The target is a response regulator.

Target sequence: MSKILLAEDDEMMRTFLAASLKRAGHDVQDFEDGETALNALEREVFDLLLTDIVMPGIDGIELARRGAELDPAMKIVFITGFAAVALASGTPTPAGAKILSKPFHLRELVEEVDRVIAA

Starting minibinder sequence: SPDRALLAEQHEKMKARLDKLAEKYKGNPKAQDAVKLLREFVENGIKGADEVQQSLIRVFKGDPKLLHEILNIFYAIFFMWSDKDDDEEAENQ

Folding the sequences together gives this model.
């Protein structure tokens, strides 16, 4: 259906998030850090970047900025444990990016992803 | 089914992850209390997730590394149960 890049460093969270999106019919490539995720963005086109903000190396905000430079049409959704962390930091996020705050039901993730891709 | 085998595997991995956290912080009574609570959640699910999250933040705000580790486990448990709930809903369709 849609090609999604998932960047999440926690293996168990990454497993559940990827499984939920695959069950919904999406083609998911998942990565444990921002550098491997960025390498994939440089080699392939994705419909959606879904990234945790806090990751080792390149964090999710920087990953999203680099991704938007590579493909301005790619949709971006952040997943974060403290929604206020990204907003309070004053770090700019790409225009139109959405934030989904943990904890959330996996159904909520699927609905938000489907909404963002359809927009 | 493959999905049931994956969920059972993740449940056992979660229990092992909590054992490792308890060992890492064996000298920390607050961390031991949090591990005990998280073990209950692995078996029974989480009720009042927002309140639980705020309590964990309040207790561990002075130790950001430990707070991050505890919250990641808490979120993983929440996702595991969310995944189980979705499976049960699909089977009832």

Nothing here is measured experimentally; both the structures and the effects on binding are computational predictions.

The first mutant swaps A to M at position 49, in the binder's third helix, where the alanine only grazes the target's P103. Predicted affinity is greatly diminished versus the starting design, which remains the running best. M49 does rest against P103, but three binder residues lose contacts: Y75 with the target's M13, F79 with its K102, and S82 with its H105. The longer side chain probably crowds this spot and shifts the binder's fourth helix, which carries all three.

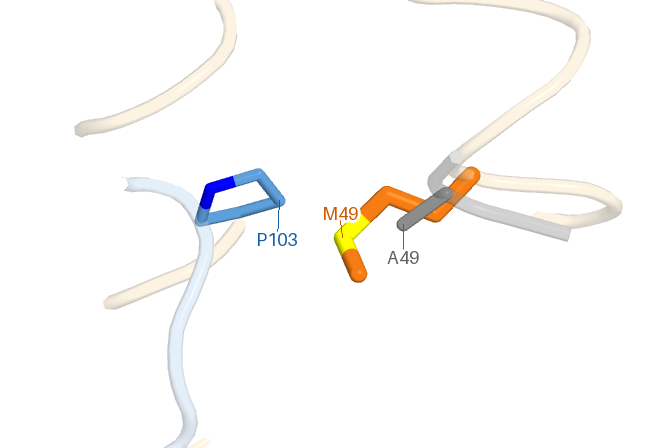
The swap of A to M at position 49 beside the target's P103, with the old side chain in gray, the new one in orange and the target in blue. Dashes in these pictures mark polar contacts in a single prediction; the discussion ignores those that don't recur across predictions.

The next mutant swaps A to W at position 76, in the fourth helix. The alanine lies just within reach of the target's M12, M13 and F16. For this variant, we'd expect binding to be much weaker than the running best's, and the swap is dropped. W76 leans on the target's M12, and the binder's D86 gains a hydrogen bond to the target's H105. However, the binder's N72, F79 and M80 lose contact with the target's M13, K102 and F16, respectively. The bulky indole likely acts as a wedge where the two surfaces need to lie close.

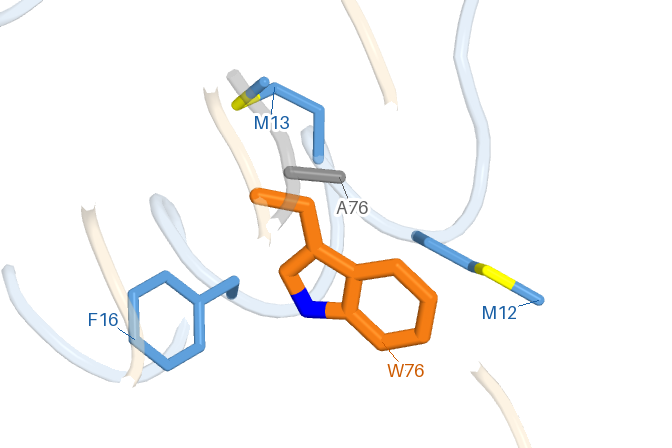
The swap of A to W at position 76, with the target's M12, M13 and F16.

In the first helix, a swap of M to L at position 14 replaces a side chain that lies against the target's M12. Computed against the running best, the outcome is negative for binding, so methionine stays. L14 still meets M12, and new contacts form from the binder's Q10 to the target's M12 and from the binder's H68 to the target's V54. Against this, the binder's K13 loses its salt bridge to the target's E11, while the binder's F79 and S82 part from the target's K102 and H105. Branched leucine may fit less easily here than flexible, unbranched methionine.

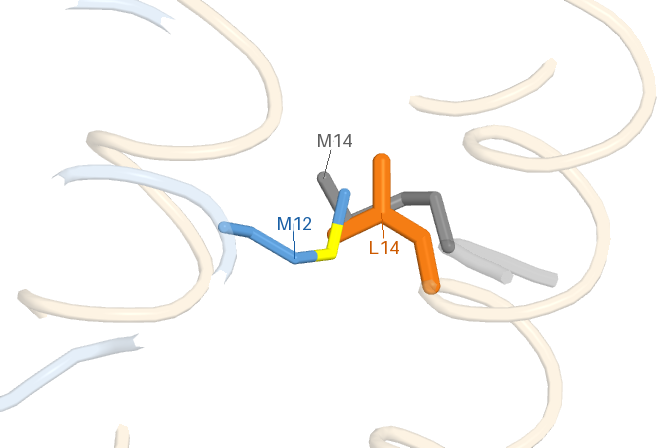
The swap of M to L at position 14, next to the target's M12.

Earlier in the same helix comes a swap of L to F at position 6, where the leucine only brushes the target's T15. In the model, the interface after this swap is plausibly more stable, and the mutant becomes the running best. F6 lies across T15, F16 and A19 on a target helix, with no contacts lost elsewhere. Its broad ring seems to cover nonpolar surface that leucine leaves unused.

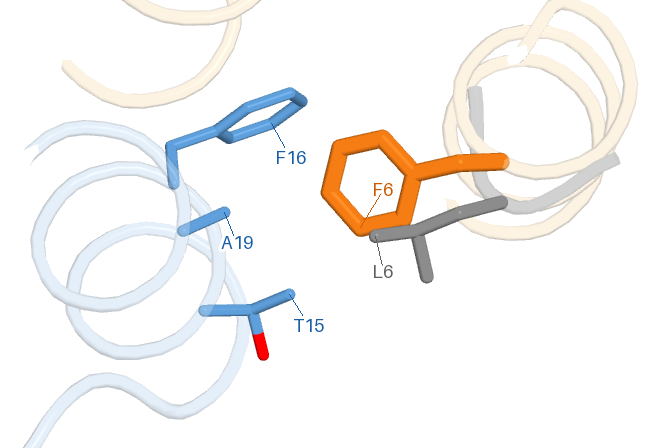
The swap of L to F at position 6, with the target's T15, F16 and A19.

With F6 carried forward, the next mutant swaps D to T at position 86, in the fourth helix. The aspartate has only marginal contact with the target's L106 and R107. Predicted affinity is essentially unaltered, and the running best keeps D86. The threonine merely skims R107. Neither side chain is closely engaged in this background, which may be why removing the charge matters little.

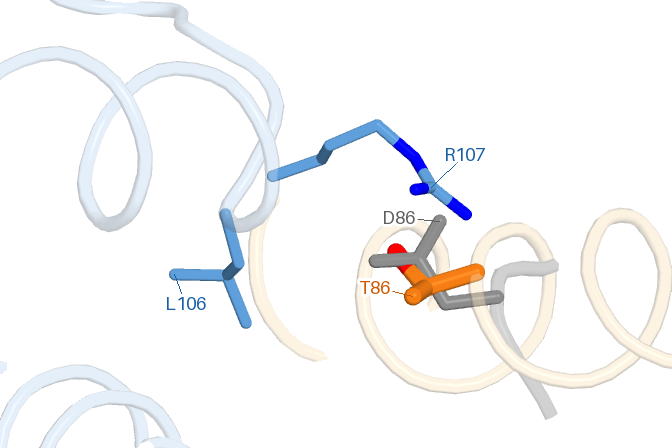
The swap of D to T at position 86, near the target's L106 and R107.

A swap of F to L at position 79 alters the middle of the fourth helix, where the ring nestles among the target's M13, F16, L17, K102, F104 and L106. The affinity of the running best is predicted to be retained, and the swap is not adopted. L79 keeps all these partners except K102, while the binder's N72 loses contact with the target's M13. This largely hydrophobic pocket apparently accepts an aliphatic side chain about as well as an aromatic one.

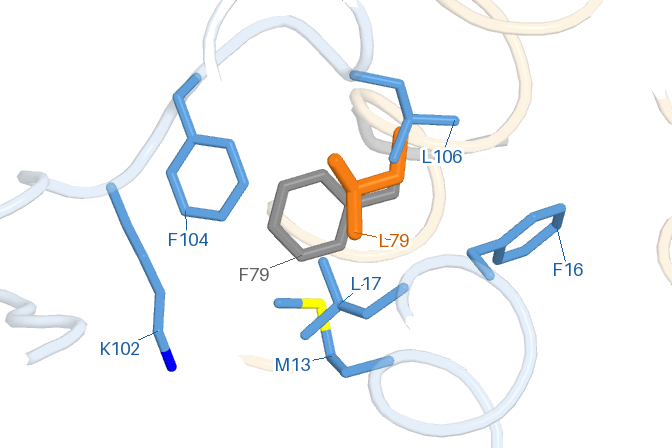
The swap of F to L at position 79, among the target's M13, F16, L17, K102, F104 and L106.

The next mutant swaps Q to V at position 53, in the third helix, where glutamine lightly touches the target's K102 and P103. We'd expect this variant to bind on par with the running best, so Q53 stays. V53 settles against the target's F82, but the binder's L67 and L71 both lose contact with that ring. One hydrophobic contact seems to substitute for the others, with no net benefit.

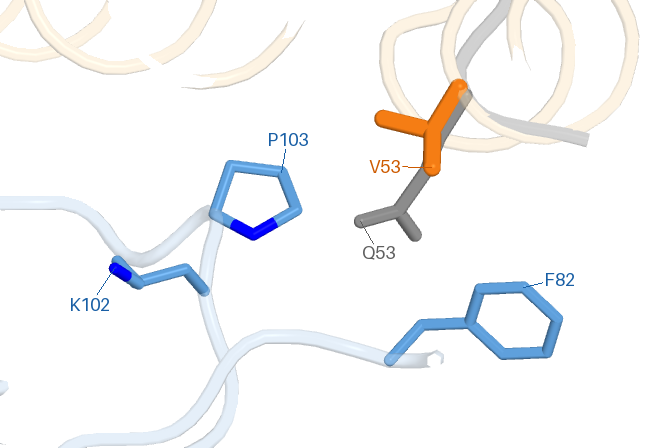
The swap of Q to V at position 53, with the target's F82, K102 and P103.

A swap of P to S at position 2 falls in the binder's N-terminal loop, where the proline makes no lasting contact with the target. The computed outcome is flat for binding, and the running best is unchanged. Serine finds no regular partner either. It allows more backbone freedom than proline, but that probably counts for little at a chain end outside the interface.

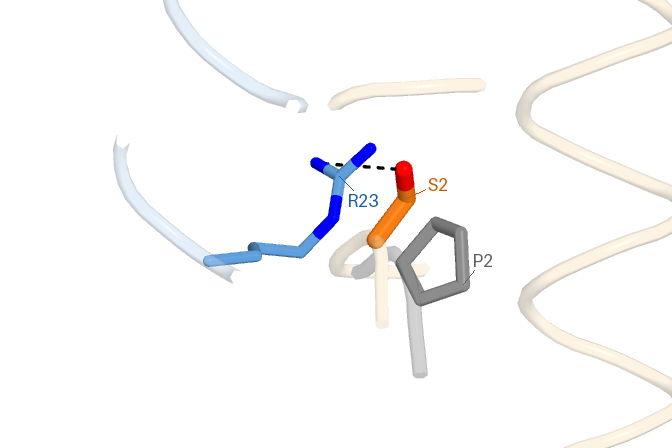
The swap of P to S at position 2, shown with the target's R23.

In the first helix, the next mutant swaps L to I at position 7. The leucine makes only glancing contact with the target's F16. The modelled interface is plausibly as stable as before, and L7 is kept. I7 has no persistent contact with the target, and the binder's L71 comes away from the target's F82. Neither of the lost interactions appears to contribute much.

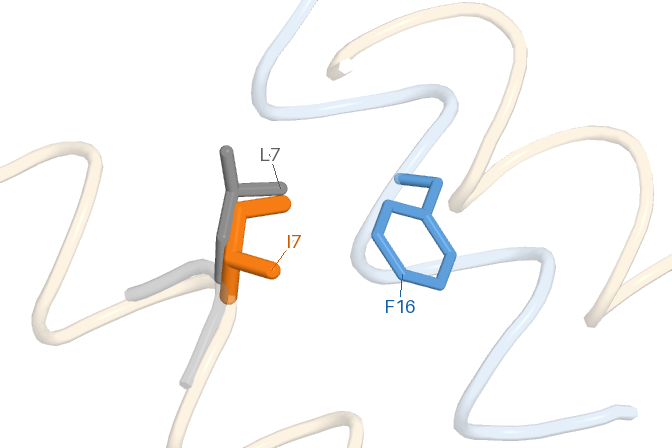
The swap of L to I at position 7, near the target's F16.

A swap of L to V at position 67 shortens a side chain in the fourth helix that rests on the target's F82. Predicted affinity falls in the same class as before, so the running best stands. V67 no longer reliably reaches the target. That the contact can vanish without evident cost suggests that it is a minor part of the interface.

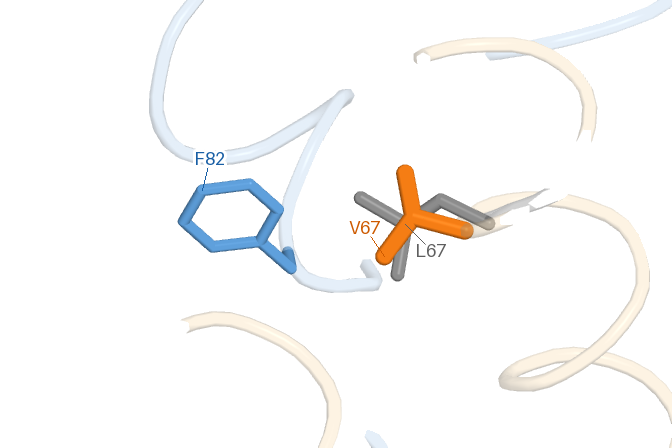
The swap of L to V at position 67, beside the target's F82.

Another mutant swaps M to V at position 14, again replacing the methionine in the first helix that meets the target's M12. Predicted affinity is diminished versus the running best, and the swap is discarded. V14 still touches M12, as the binder's R17 and A76 now do, while the binder's L71 loses the target's F82. Valine and leucine both preserve the M12 contact yet fare worse, so methionine's reach and flexibility may be what matters. Valine's low helix propensity could add to the cost.

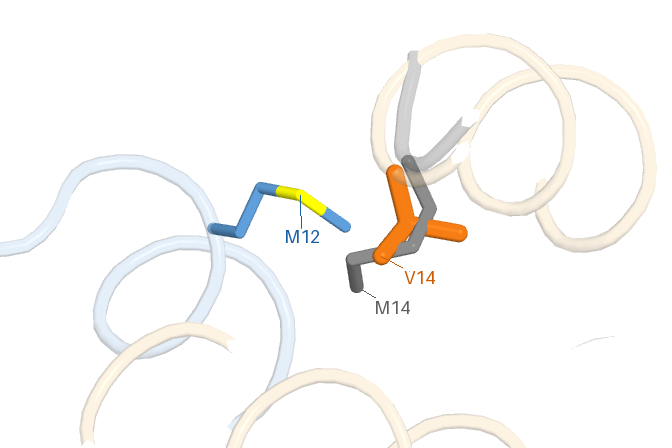
The swap of M to V at position 14, next to the target's M12.

The same exchange in the fourth helix, M to V at position 80, replaces a side chain lying against the target's F16. For this variant, we'd expect binding to be far weaker than the running best's, and M80 stays. V80 still meets F16, the binder's A76 gains contact with the target's M12, and the binder's F79 loses the target's K102. These small changes do not explain so large a drop. One possibility is that a short side chain branched at its beta carbon supports this helix poorly.

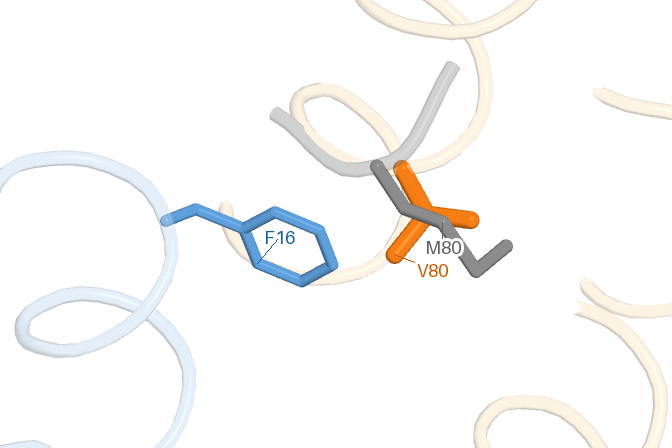
The swap of M to V at position 80, beside the target's F16.

One turn farther along, a mutant swaps D to F at position 83. The aspartate sits against the target's F16 and L106 and forms a salt bridge with its R23. Computed against the running best, the outcome is positive for binding, and this mutant, carrying both F6 and F83, takes its place. F83 keeps contact with the target's F16 and L106 and also presses against its A19, S20 and R23. Meanwhile the binder's D3 forms a salt bridge with R23. The ring probably suits this largely nonpolar patch better than a carboxylate does, and the arginine still has an acidic partner.

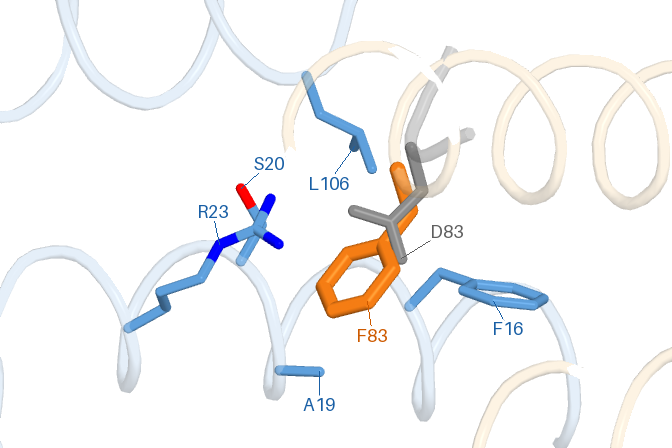
The swap of D to F at position 83, with the target's F16, A19, S20, R23 and L106.

The swap of L to V at position 67 now recurs on the new running best, where the leucine still contacts the target's F82. The predicted interface is plausibly as stable as before, and L67 is retained. Once more, valine makes no consistent contact with the target. The same result in two backgrounds strengthens the inference that this contact is dispensable.

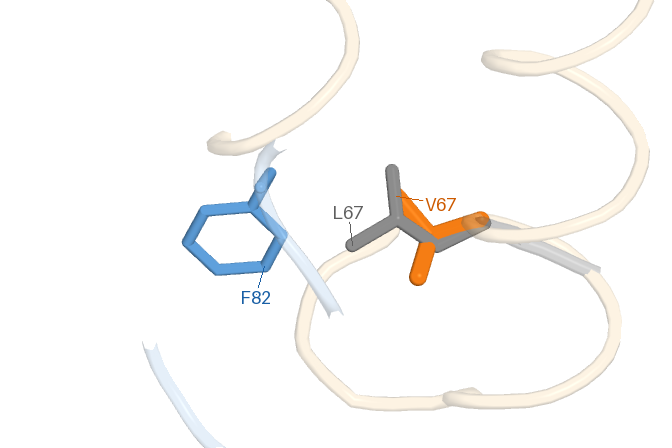
The swap of L to V at position 67, shown with the target's F82.

The next mutant swaps M to F at position 80, where the methionine rests on the target's F16. Modelled affinity is effectively unaltered, and the running best keeps M80. F80 maintains the contact with F16, and the binder's A76 gains one with the target's M12. Valine at position 80 shows both of these features too, so they cannot account for the difference between the two mutants. The position seems to accept a large hydrophobic side chain, flexible or aromatic, more readily than a short, beta-branched one.

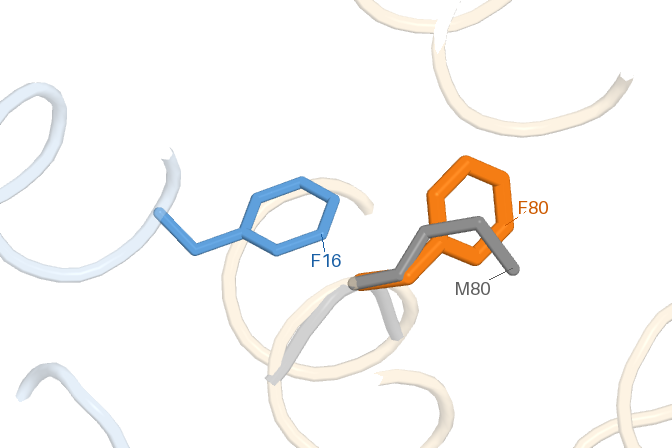
The swap of M to F at position 80, beside the target's F16.

A swap of A to S at position 76 adds a hydroxyl to a side chain in the fourth helix that only skirts the target's D10, M12, M13 and F16. Predicted affinity is retained from the running best, and the swap is not carried forward. S76 forms a hydrogen bond with D10, which may just repay the cost of stripping water from the two polar groups. Taken with the tryptophan mutant, this suggests that small size matters more here than polarity.

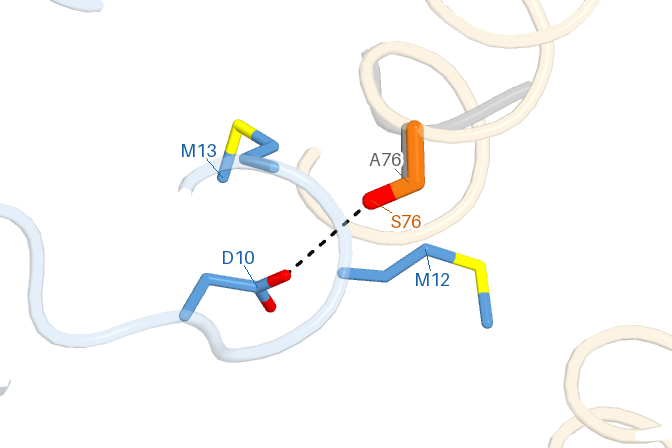
The swap of A to S at position 76, with the target's D10, M12 and M13.

The best design overall carries two swaps, L to F at position 6 and D to F at position 83. It is predicted to bind far better than the starting design, and its interface is modelled with confidence.

Final sequence: SPDRAFLAEQHEKMKARLDKLAEKYKGNPKAQDAVKLLREFVENGIKGADEVQQSLIRVFKGDPKLLHEILNIFYAIFFMWSFKDDDEEAENQ

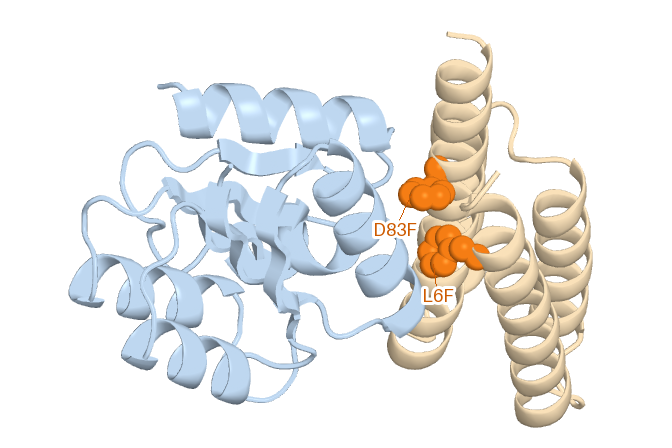
The whole final complex, with the target in pale blue, the binder in pale orange and the side chains that differ from the start as orange spheres.

Against this target, the predictions favor broad hydrophobic coverage of the helix bearing its F16 and of the neighboring stretch from K102 to L106. The binder's fourth helix supplies most of it through Y75, F78, F79, M80 and F83, helped by F6 and M14 on the first helix. Phenylalanine is favored at binder positions 6 and 83, where both rings reach the target's F16 and A19. Binder position 79 accepts phenylalanine or leucine, position 80 accepts methionine or phenylalanine, and position 14 does best with methionine among the residues tried. Small residues suit positions 49 and 76: alanine at the former, and alanine or serine at the latter.

Polar contacts border this core in the final model, although their individual contributions are not established. The binder's D3 and D87 pair with the target's R23, its D86 and E89 with the target's R107, and its R17 with the target's D10, while its S82 hydrogen bonds to the backbone of the target's L106. The swaps tried at binder positions 2, 7, 53, 67 and 86 make little predicted difference. The predictions argue against bulky residues at 49 and 76, leucine or valine at 14, and valine at 80. They favor added bulk where it covers more of the target's nonpolar surface while leaving the neighboring contacts in place.